# An antibody Fv against a Winogradskyella DjlA domain protein

The surface covered by this antibody consisted mainly of one helix face and the loop leading into it, with nonpolar side chains in the middle and a lysine at either end. It belonged to a Winogradskyella protein containing a co-chaperone DjlA N-terminal domain. No experiment stands behind the structures or binding outcomes described here; all are computed predictions.

Target: MTVALLQHISYLFYAIAKADNTLSMDEYRSLTEILKRHWTSLDEEQIEVITTQFNALQKANRSPESCFDAFIAYVHQHPEEFTKALRTLLLRSANKIAYAFAKMSKNELHYIAKLSLEFKKINT

Starting Fv: VH: EVQLVESGGGLVQPGRSLRLSCAASGFTFDYHIMHWVRQVPGKGLEWVSGINNNGLLTGYVKSVKGRFTISRDNAKNSLYLQMNSLRAEDTALYYCVKDPDLVTGTDYDVSWGQGTLVTVSS VL: DIQMTQSPSTLSASVGDRVTITCRASQSINDDLAWYQQKPGKAPKFLIYKASNLHRGTPSRFSGSGDGTEFSLTISSLQPDDFATYYCLEDKYLALTFGQGTKVEIK

Structure prediction before any mutation:
């Protein structure tokens, strides 16, 4: 996976994690565990690209909506990078972020719903 | 016009299975969370199960976990509840319920079907 | 899991009375609370969404208030059509949680 793809994946994860406007150290730790457990094709440097970008977005206090829109814009520009396997992994990771942080609120489910519909538009 | 039509209820013995179906029309089905809600006649409402728009996230009331499975087929605009190992306390009227629009945020309506009766007795 | 505690369980009132039903959540649900009316043999009827917004067709004598953990439904002047069971519903999350219901009976 390219650095650009990994950085845009962190926009998505940040948007979901920040949807209720709180993000704790326990939630950050849970993101790292999700990546290590489910993103087994990534090495430690690639995981660090995601977590470094995520932390930068948090320090900048970026809005969830702006980050989600940036991710979706990247999907539209690079639909070939979003294989069926990657789309499935992203949707499952998004669900686990929403679930693991004890906030299955409809604010989080809103972004997951929009994500699933955008991925449905990809022909592969 | 929103329509939710439940089917598959009936009289069954304890330990048997039933599959409930809900045919949905009049809205964009895969924009919505869907639910099963049950009610024993003369008693309160109980949420049984819910499923998100893409089918990947499900929830269950504690008393049915491991016995009931919610699913959806977005190509057929259909919601399902597989009910295994039925017990007398599962006897109720089962409603299919449409949650508000999750995608656009412009529809706050919750819609209910008329329900399908499940009776579990020897 | 969220617990919703509704009170009273039964309320006796006369036509013209002002009645208030309360609902308490075990944790904050912001304003993600709905109110439903149900008559025997009928599906529940949607009255109020987001704690205080009247659904279309809900008479103006109904009002809702609250946010966080404490909510109320008020009927300013009870009418014969209002004798029914009322439920609060937490709808912030995937899982829905109903209150136990309040039966409003004729005195």
């Amino acid at each position: 996976m390219t650095v650009a793809l990994l950085q845009h994946i962190s926009y998505l994860f940040y948007a979901i994690a920040k949807a209720d406007n709180t993000l704790s150290m326990d939630e950050y730790r849970s993101l790292t565990e999700i990546l290590k457990r489910h993103w087994t094709s990534l090495d430690e440097e690639q995981i660090e690209v995601i977590t470094t970008q995520f932390n930068a977005l948090q320090k900048a206090n970026r809005s969830p909506e702006s980050c989600f829109d940036a991710f979706i814009a990247y999907v539209h520009q690079h639909p070939e990078e979003f294989t069926k396997a990657l789309r499935t992994l992203l949707l499952r990771s998004a669900n686990k972020i929403a679930y693991a942080f004890a906030k299955m609120s409809k604010n989080e489910l809103h972004y997951i719903a929009k994500l699933s519909l955008e991925f449905k538009k990809i022909n592969t | 016009e929103v329509q939710l039509v439940e089917s598959g209820g009936g009289l069954v013995q304890p330990g048997r299975s039933l599959r409930l179906s809900c045919a949905a029309s009049g809205f964009t089905f895969d924009y919505h969370i869907m639910h099963w809600v049950r009610q024993v006649p003369g008693k309160g409402l109980e949420w049984v199960s819910g499923i998100n728009n893409n089918g990947l996230l499900t929830g269950y009331v504690k008393s049915v976990k491991g016995r009931f499975t919610i699913s959806r087929d977005n190509a057929k605009n259909s919601l399902y509840l597989q009910m295994n190992s039925l017990r007398a306390e599962d006897t109720a009227l089962y409603y299919c319920v449409k949650d508000p629009d999750l995608v656009t945020g412009t529809d706050y309506d919750v819609s209910w079907g008329q329900g399908t009766l499940v009776t579990v007795s020897s | 899991d969220i617990q919703m505690t509704q009170s009273p369980s039964t309320l006796s009132a006369s036509v013209g009375d002002r009645v208030t039903i309360t609902c308490r959540a075990s944790q904050s649900i912001n304003d993600d609370l709905a109110w439903y009316q149900q008559k025997p043999g009928k599906a529940p009827k949607f009255l109020i969404y987001k704690a205080s917004n009247l659904h279309r067709g809900t008479p103006s004598r109904f009002s809702g208030s609250g946010d966080g953990t404490e909510f109320s439904l008020t009927i300013s002047s009870l009418q014969p059509d209002d004798f029914a069971t009322y439920y609060c519903l937490e709808d912030k999350y995937l899982a829905l949680t109903f209150g136990q219901g309040t039966k409003v009976e004729i005195k």

Heavy- and light-chain residues carry the prefixes H: and L:, target residues carry none, and numbering is sequential along each chain. At the start, H:D99 and H:D30 formed salt bridges with K106 and K120. CDR-H2 and CDR-H3 covered the helix between them, while CDR-L3 lay along M104 to K106. Each mutant was built on and compared with the best design so far, the template.

## 1. H:N54->D/H:L57->I

The predicted effect of H:N54->D/H:L57->I on binding was favorable. In CDR-H2, H:L57 had rested on M104, whereas isoleucine reached N95 and I112 as well. H:D54 largely gave up the asparagine's contact with S116. The isoleucine, which branches closer to the backbone, probably fitted this mostly nonpolar patch better, though the substitutions were not separated. Both entered the template.

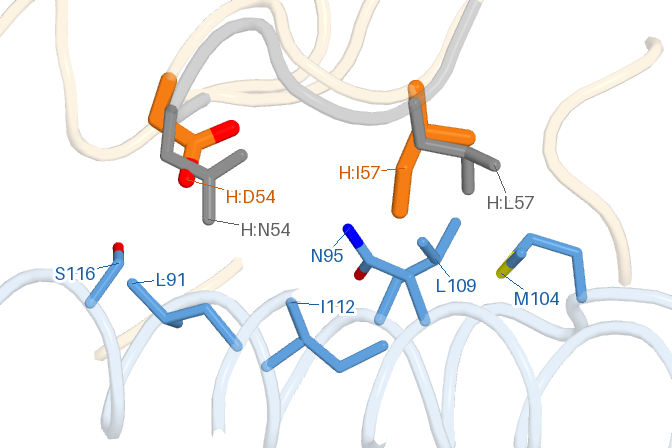
H:L57->I and H:N54->D near N95, M104, I112 and S116, with old side chains gray, new ones orange and target residues blue. The close-ups each come from a single predicted structure, whose polar contacts are dashed; some don't hold up in repeat predictions, and the text doesn't count them.

## 2. H:D99->S/L:L96->N

With H:D99->S/L:L96->N, the modelled binder appeared to hold the target less tightly. Serine in CDR-H3 could not keep the salt bridge to K106, and L:N96 lost the leucine's glancing contact with it. The lysine paired with L:D32 and L:D91 instead, while the H:I33 contact with K106 and a bridge from L:K92 to D20 disappeared. The replacement pairings apparently did not compensate, and the template stayed.

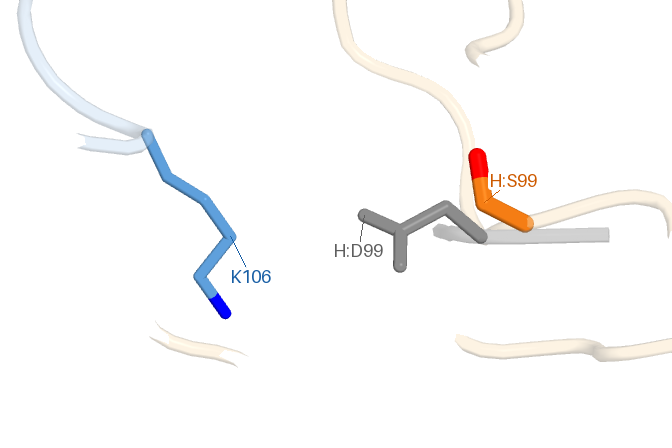
H:D99->S beside K106.

## 3. H:N52->L/H:D54->N

In this binder, H:N52->L/H:D54->N boosted predicted binding. H:N52 had only grazed I112, but leucine settled against both L109 and I112, plausibly a better match for two aliphatic side chains. The restored H:N54 regained S116. Nearby, H:N53 gained a hydrogen bond to the A113 backbone and H:I57 reached L109, so the improvement may have been spread across CDR-H2. This became the template.

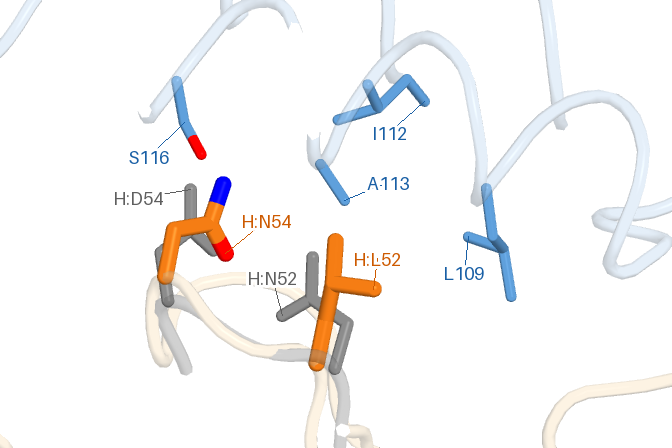
H:N52->L and H:D54->N with L109, I112, A113 and S116.

## 4. H:L102->M/H:V103->F

As I read the models, H:L102->M/H:V103->F was a large loss for binding. H:L102 in CDR-H3 had covered L109, H110 and A113, with a backbone hydrogen bond to H110. Methionine lost both L109 and that bond. Phenylalanine extended the valine's L117 contact to A113 and K114, but its bulk may have unseated the loop. Neither was kept.

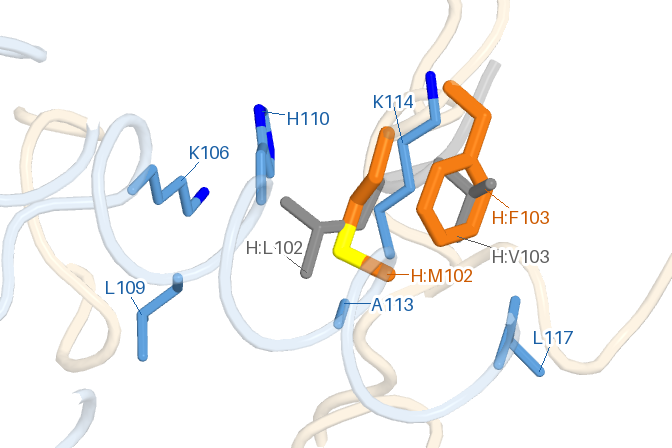
H:L102->M and H:V103->F with L109, H110, A113, K114 and L117.

## 5. H:Y31->N/L:Y93->W

Once H:Y31->N/L:Y93->W was introduced, the binder was expected to bind about as before. In CDR-H1, asparagine kept little of the tyrosine's packing on L117. In CDR-L3, tryptophan retained S105 and traded K103 for a hydrogen bond to the A102 backbone, while H:N54 gained one to S116. Gains and losses may have cancelled, or both positions may have been tolerant. The template was unchanged.

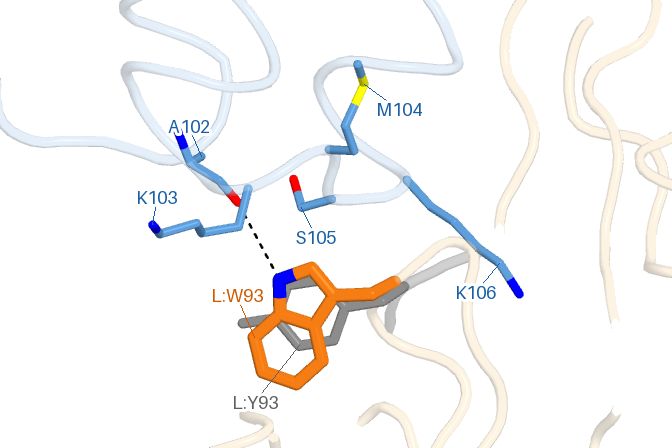
L:Y93->W beside the target loop from A102 to K106.

## 6. H:I33->Y/L:Y93->T

The binder was altered by H:I33->Y/L:Y93->T, and its predicted grip loosened greatly. Tyrosine in CDR-H1 added L109 to the isoleucine's K106 contact, but H:L102 lost L109 and its bond to H110, and H:N53 lost its bond to A113. The ring seemed to crowd its neighbors. Meanwhile, the small L:T93 only skimmed the loop where tyrosine had lain on K103 and S105. The mutant was dropped.

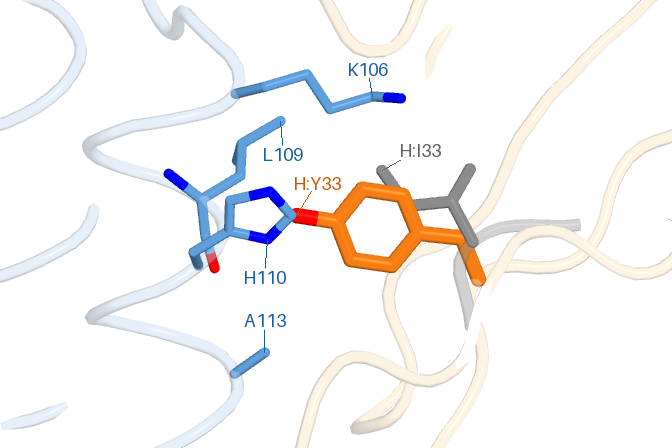
H:I33->Y with K106, L109, H110 and A113.

## 7. H:I57->L/H:P100->T

The computed effect of H:I57->L/H:P100->T on binding was unfavorable. Returning to leucine kept M104 but surrendered N95, L109 and I112, supporting my reading of mutant 1. Neither residue at H:100 engaged the target steadily, although removing proline could have relaxed CDR-H3. New contacts from H:L102 to K106 and from the H:V103 backbone to H110 did not rescue it, and the template stayed.

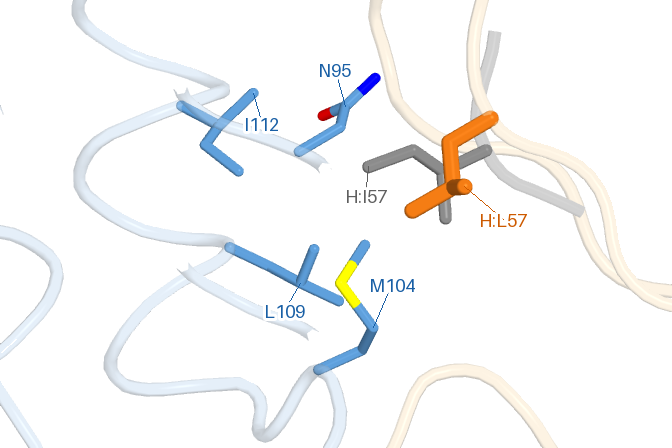
H:I57->L with N95, M104, L109 and I112.

## 8. H:D99->G/L:D91->N

With H:D99->G/L:D91->N, the binder appeared in the models to bind far less tightly. Glycine abolished the salt bridge to K106. L:N91 kept its backbone hydrogen bond to the lysine and added another bond, and L:D32 again supplied a bridge. Still, two negative charges had gone from around K106, and neutral hydrogen bonding was probably a poor replacement. H:L102 also slipped off H110. Neither substitution was retained.

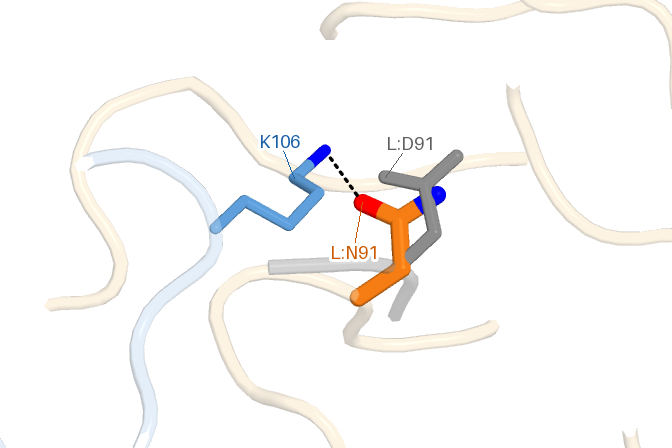
L:D91->N beside K106.

## 9. H:N54->D/H:V103->Y

In this binder, H:N54->D/H:V103->Y sharply reduced predicted binding. H:D54 left S116 to hydrogen-bond with N95, and H:Y103 reached K114 as well as L117. H:N53 switched its bond from A113 to S116, and H:I57 lost L109 and I112. Since H:D54 had appeared in an improved design, I suspected the second aromatic tried at H:103, without being able to isolate it. The template stood.

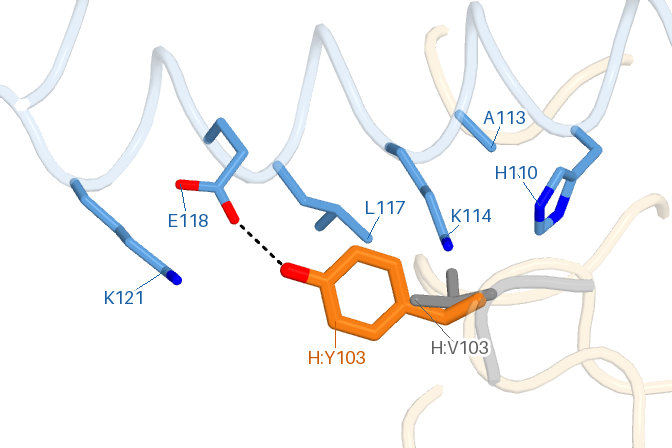
H:V103->Y with H110, A113, K114 and L117.

## 10. H:L56->E/H:G105->M

By my reading of the predictions, H:L56->E/H:G105->M was a gain for binding. Methionine gave CDR-H3 a flexible side chain that lay against H110, where glycine had made no steady contact. Neither residue at H:56 engaged the target steadily, and H:I57 lost L109. The added packing was the visible explanation, though glutamate may have suited an exposed position near a lysine-rich surface. Both joined the template.

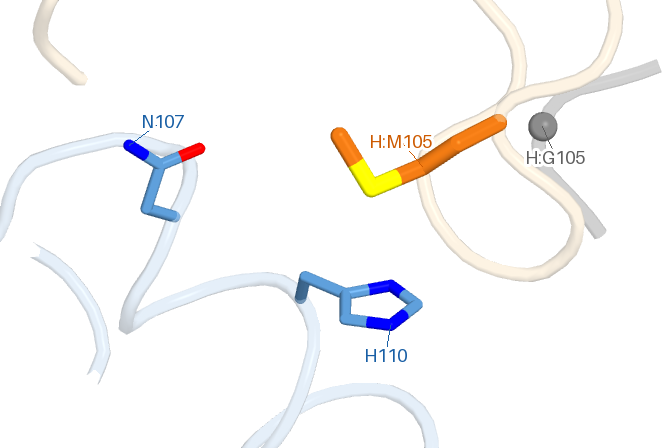
H:G105->M near N107 and H110.

## 11. H:L52->I/L:L94->A

Once H:L52->I/L:L94->A was in place, predicted binding was far looser. H:L52 had rested on L109, and L:L94 had lightly touched M104 and L109. Changing the branching of one and shortening the other may have undermined this nonpolar patch, but the mutant could not be placed reliably on the target, so its contacts were unknown. It was discarded.

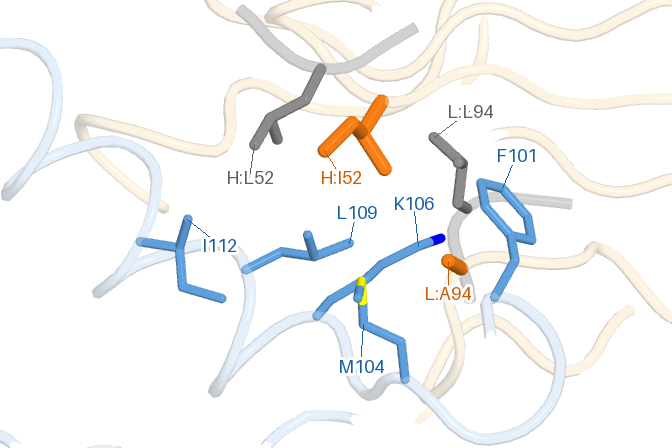
H:L52->I and L:L94->A with M104, L109 and I112.

## 12. H:V103->L/L:L96->Y

The binder received H:V103->L/L:L96->Y, and its modelled grip became much weaker. Leucine, like the aromatics before it, added K114 to the valine's L117 contact, while L:Y96 lost the faint touch on K106. H:I57 and H:T58 picked up the target's Y99, and H:I57 regained L109, but H:N53 lost its A113 bond and H:L102 lost L109. Extra bulk at either site may have shifted the Fv. The template stayed.

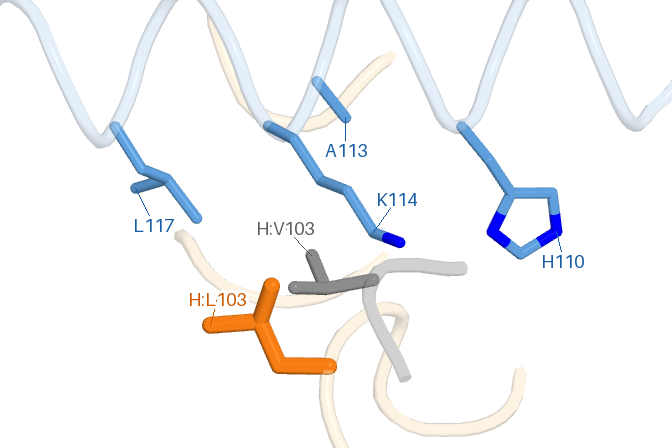
H:V103->L with H110, A113, K114 and L117.

## 13. H:D99->R/L:D91->E

For H:D99->R/L:D91->E, the expected effect on binding was unfavorable. Arginine reversed the charge of K106's partner and made no steady contact, while the longer L:E91 lost the aspartate's backbone hydrogen bond. K106 again paired with L:D32, but now lay near L:K50, a probable source of repulsion. Neither substitution was kept.

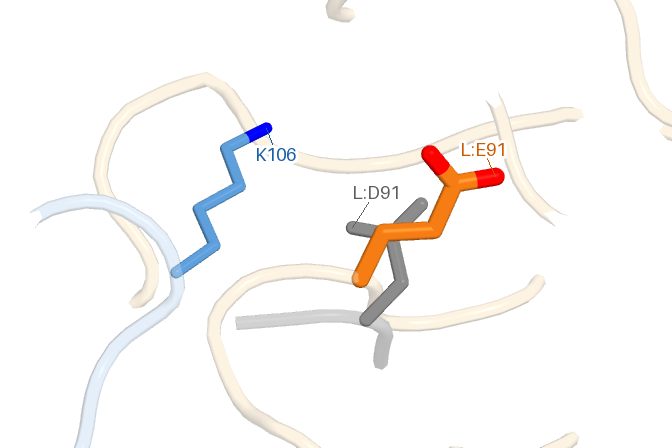
L:D91->E beside K106.

## 14. H:N53->R/L:Y93->F

With H:N53->R/L:Y93->F, the binder appeared to have much weaker predicted affinity. Phenylalanine preserved the tyrosine's packing on K103 and S105. Arginine still touched A113 and reached L117 and S116, but gave up the bond to the A113 backbone. Several contacts formed elsewhere, so the size of the loss was hard to explain; a long cation near K114 and K120 was my tentative suspect. The template stood.

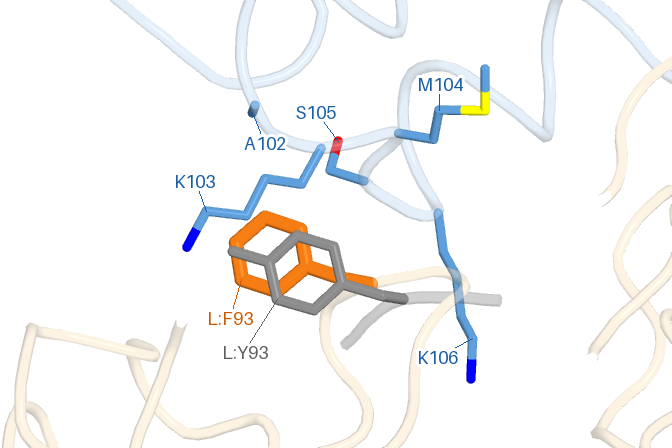
L:Y93->F beside K103, S105 and their loop neighbors.

## What the target wants from a binder

Mutant 10 was the best overall, carrying H:N52->L/H:L56->E/H:L57->I/H:G105->M. Its interface was modelled confidently, and its predicted binding far exceeded that of the starting Fv.

Final Fv: VH: EVQLVESGGGLVQPGRSLRLSCAASGFTFDYHIMHWVRQVPGKGLEWVSGILNNGEITGYVKSVKGRFTISRDNAKNSLYLQMNSLRAEDTALYYCVKDPDLVTMTDYDVSWGQGTLVTVSS VL: DIQMTQSPSTLSASVGDRVTITCRASQSINDDLAWYQQKPGKAPKFLIYKASNLHRGTPSRFSGSGDGTEFSLTISSLQPDDFATYYCLEDKYLALTFGQGTKVEIK

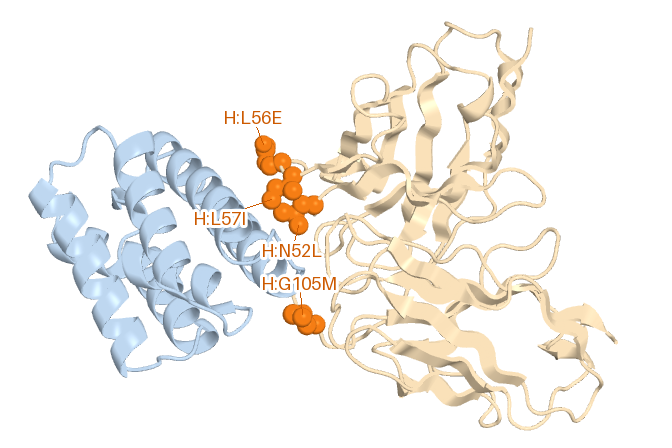
The whole final complex, with the target pale blue, the binder pale orange and side chains that differ from the start as orange spheres.

Because substitutions always came in pairs, preferences at single positions remained inferences. The predictions favored aliphatic side chains across the middle of the site: H:L52 on L109, H:I57 on N95, M104 and I112, H:L102 on L109, H110 and A113, and H:M105 on H110.

They also favored an acidic partner for K106 at H:99, supported by backbone hydrogen bonds from L:D91 and L:K92, and a small polar H:N53 bonded to the A113 backbone. The bridge from H:D30 to K120 persisted but was never varied. An aromatic at L:93 appeared to suit the target loop, with tryptophan tolerated in one pairing.

The changes to avoid, on these predictions, were removing or reversing the charge at H:99, placing arginine at H:53, disturbing H:L52 and L:L94 together, and adding bulk at H:33 or H:103. Every mutant that enlarged H:V103 touched more of the helix and fared far worse.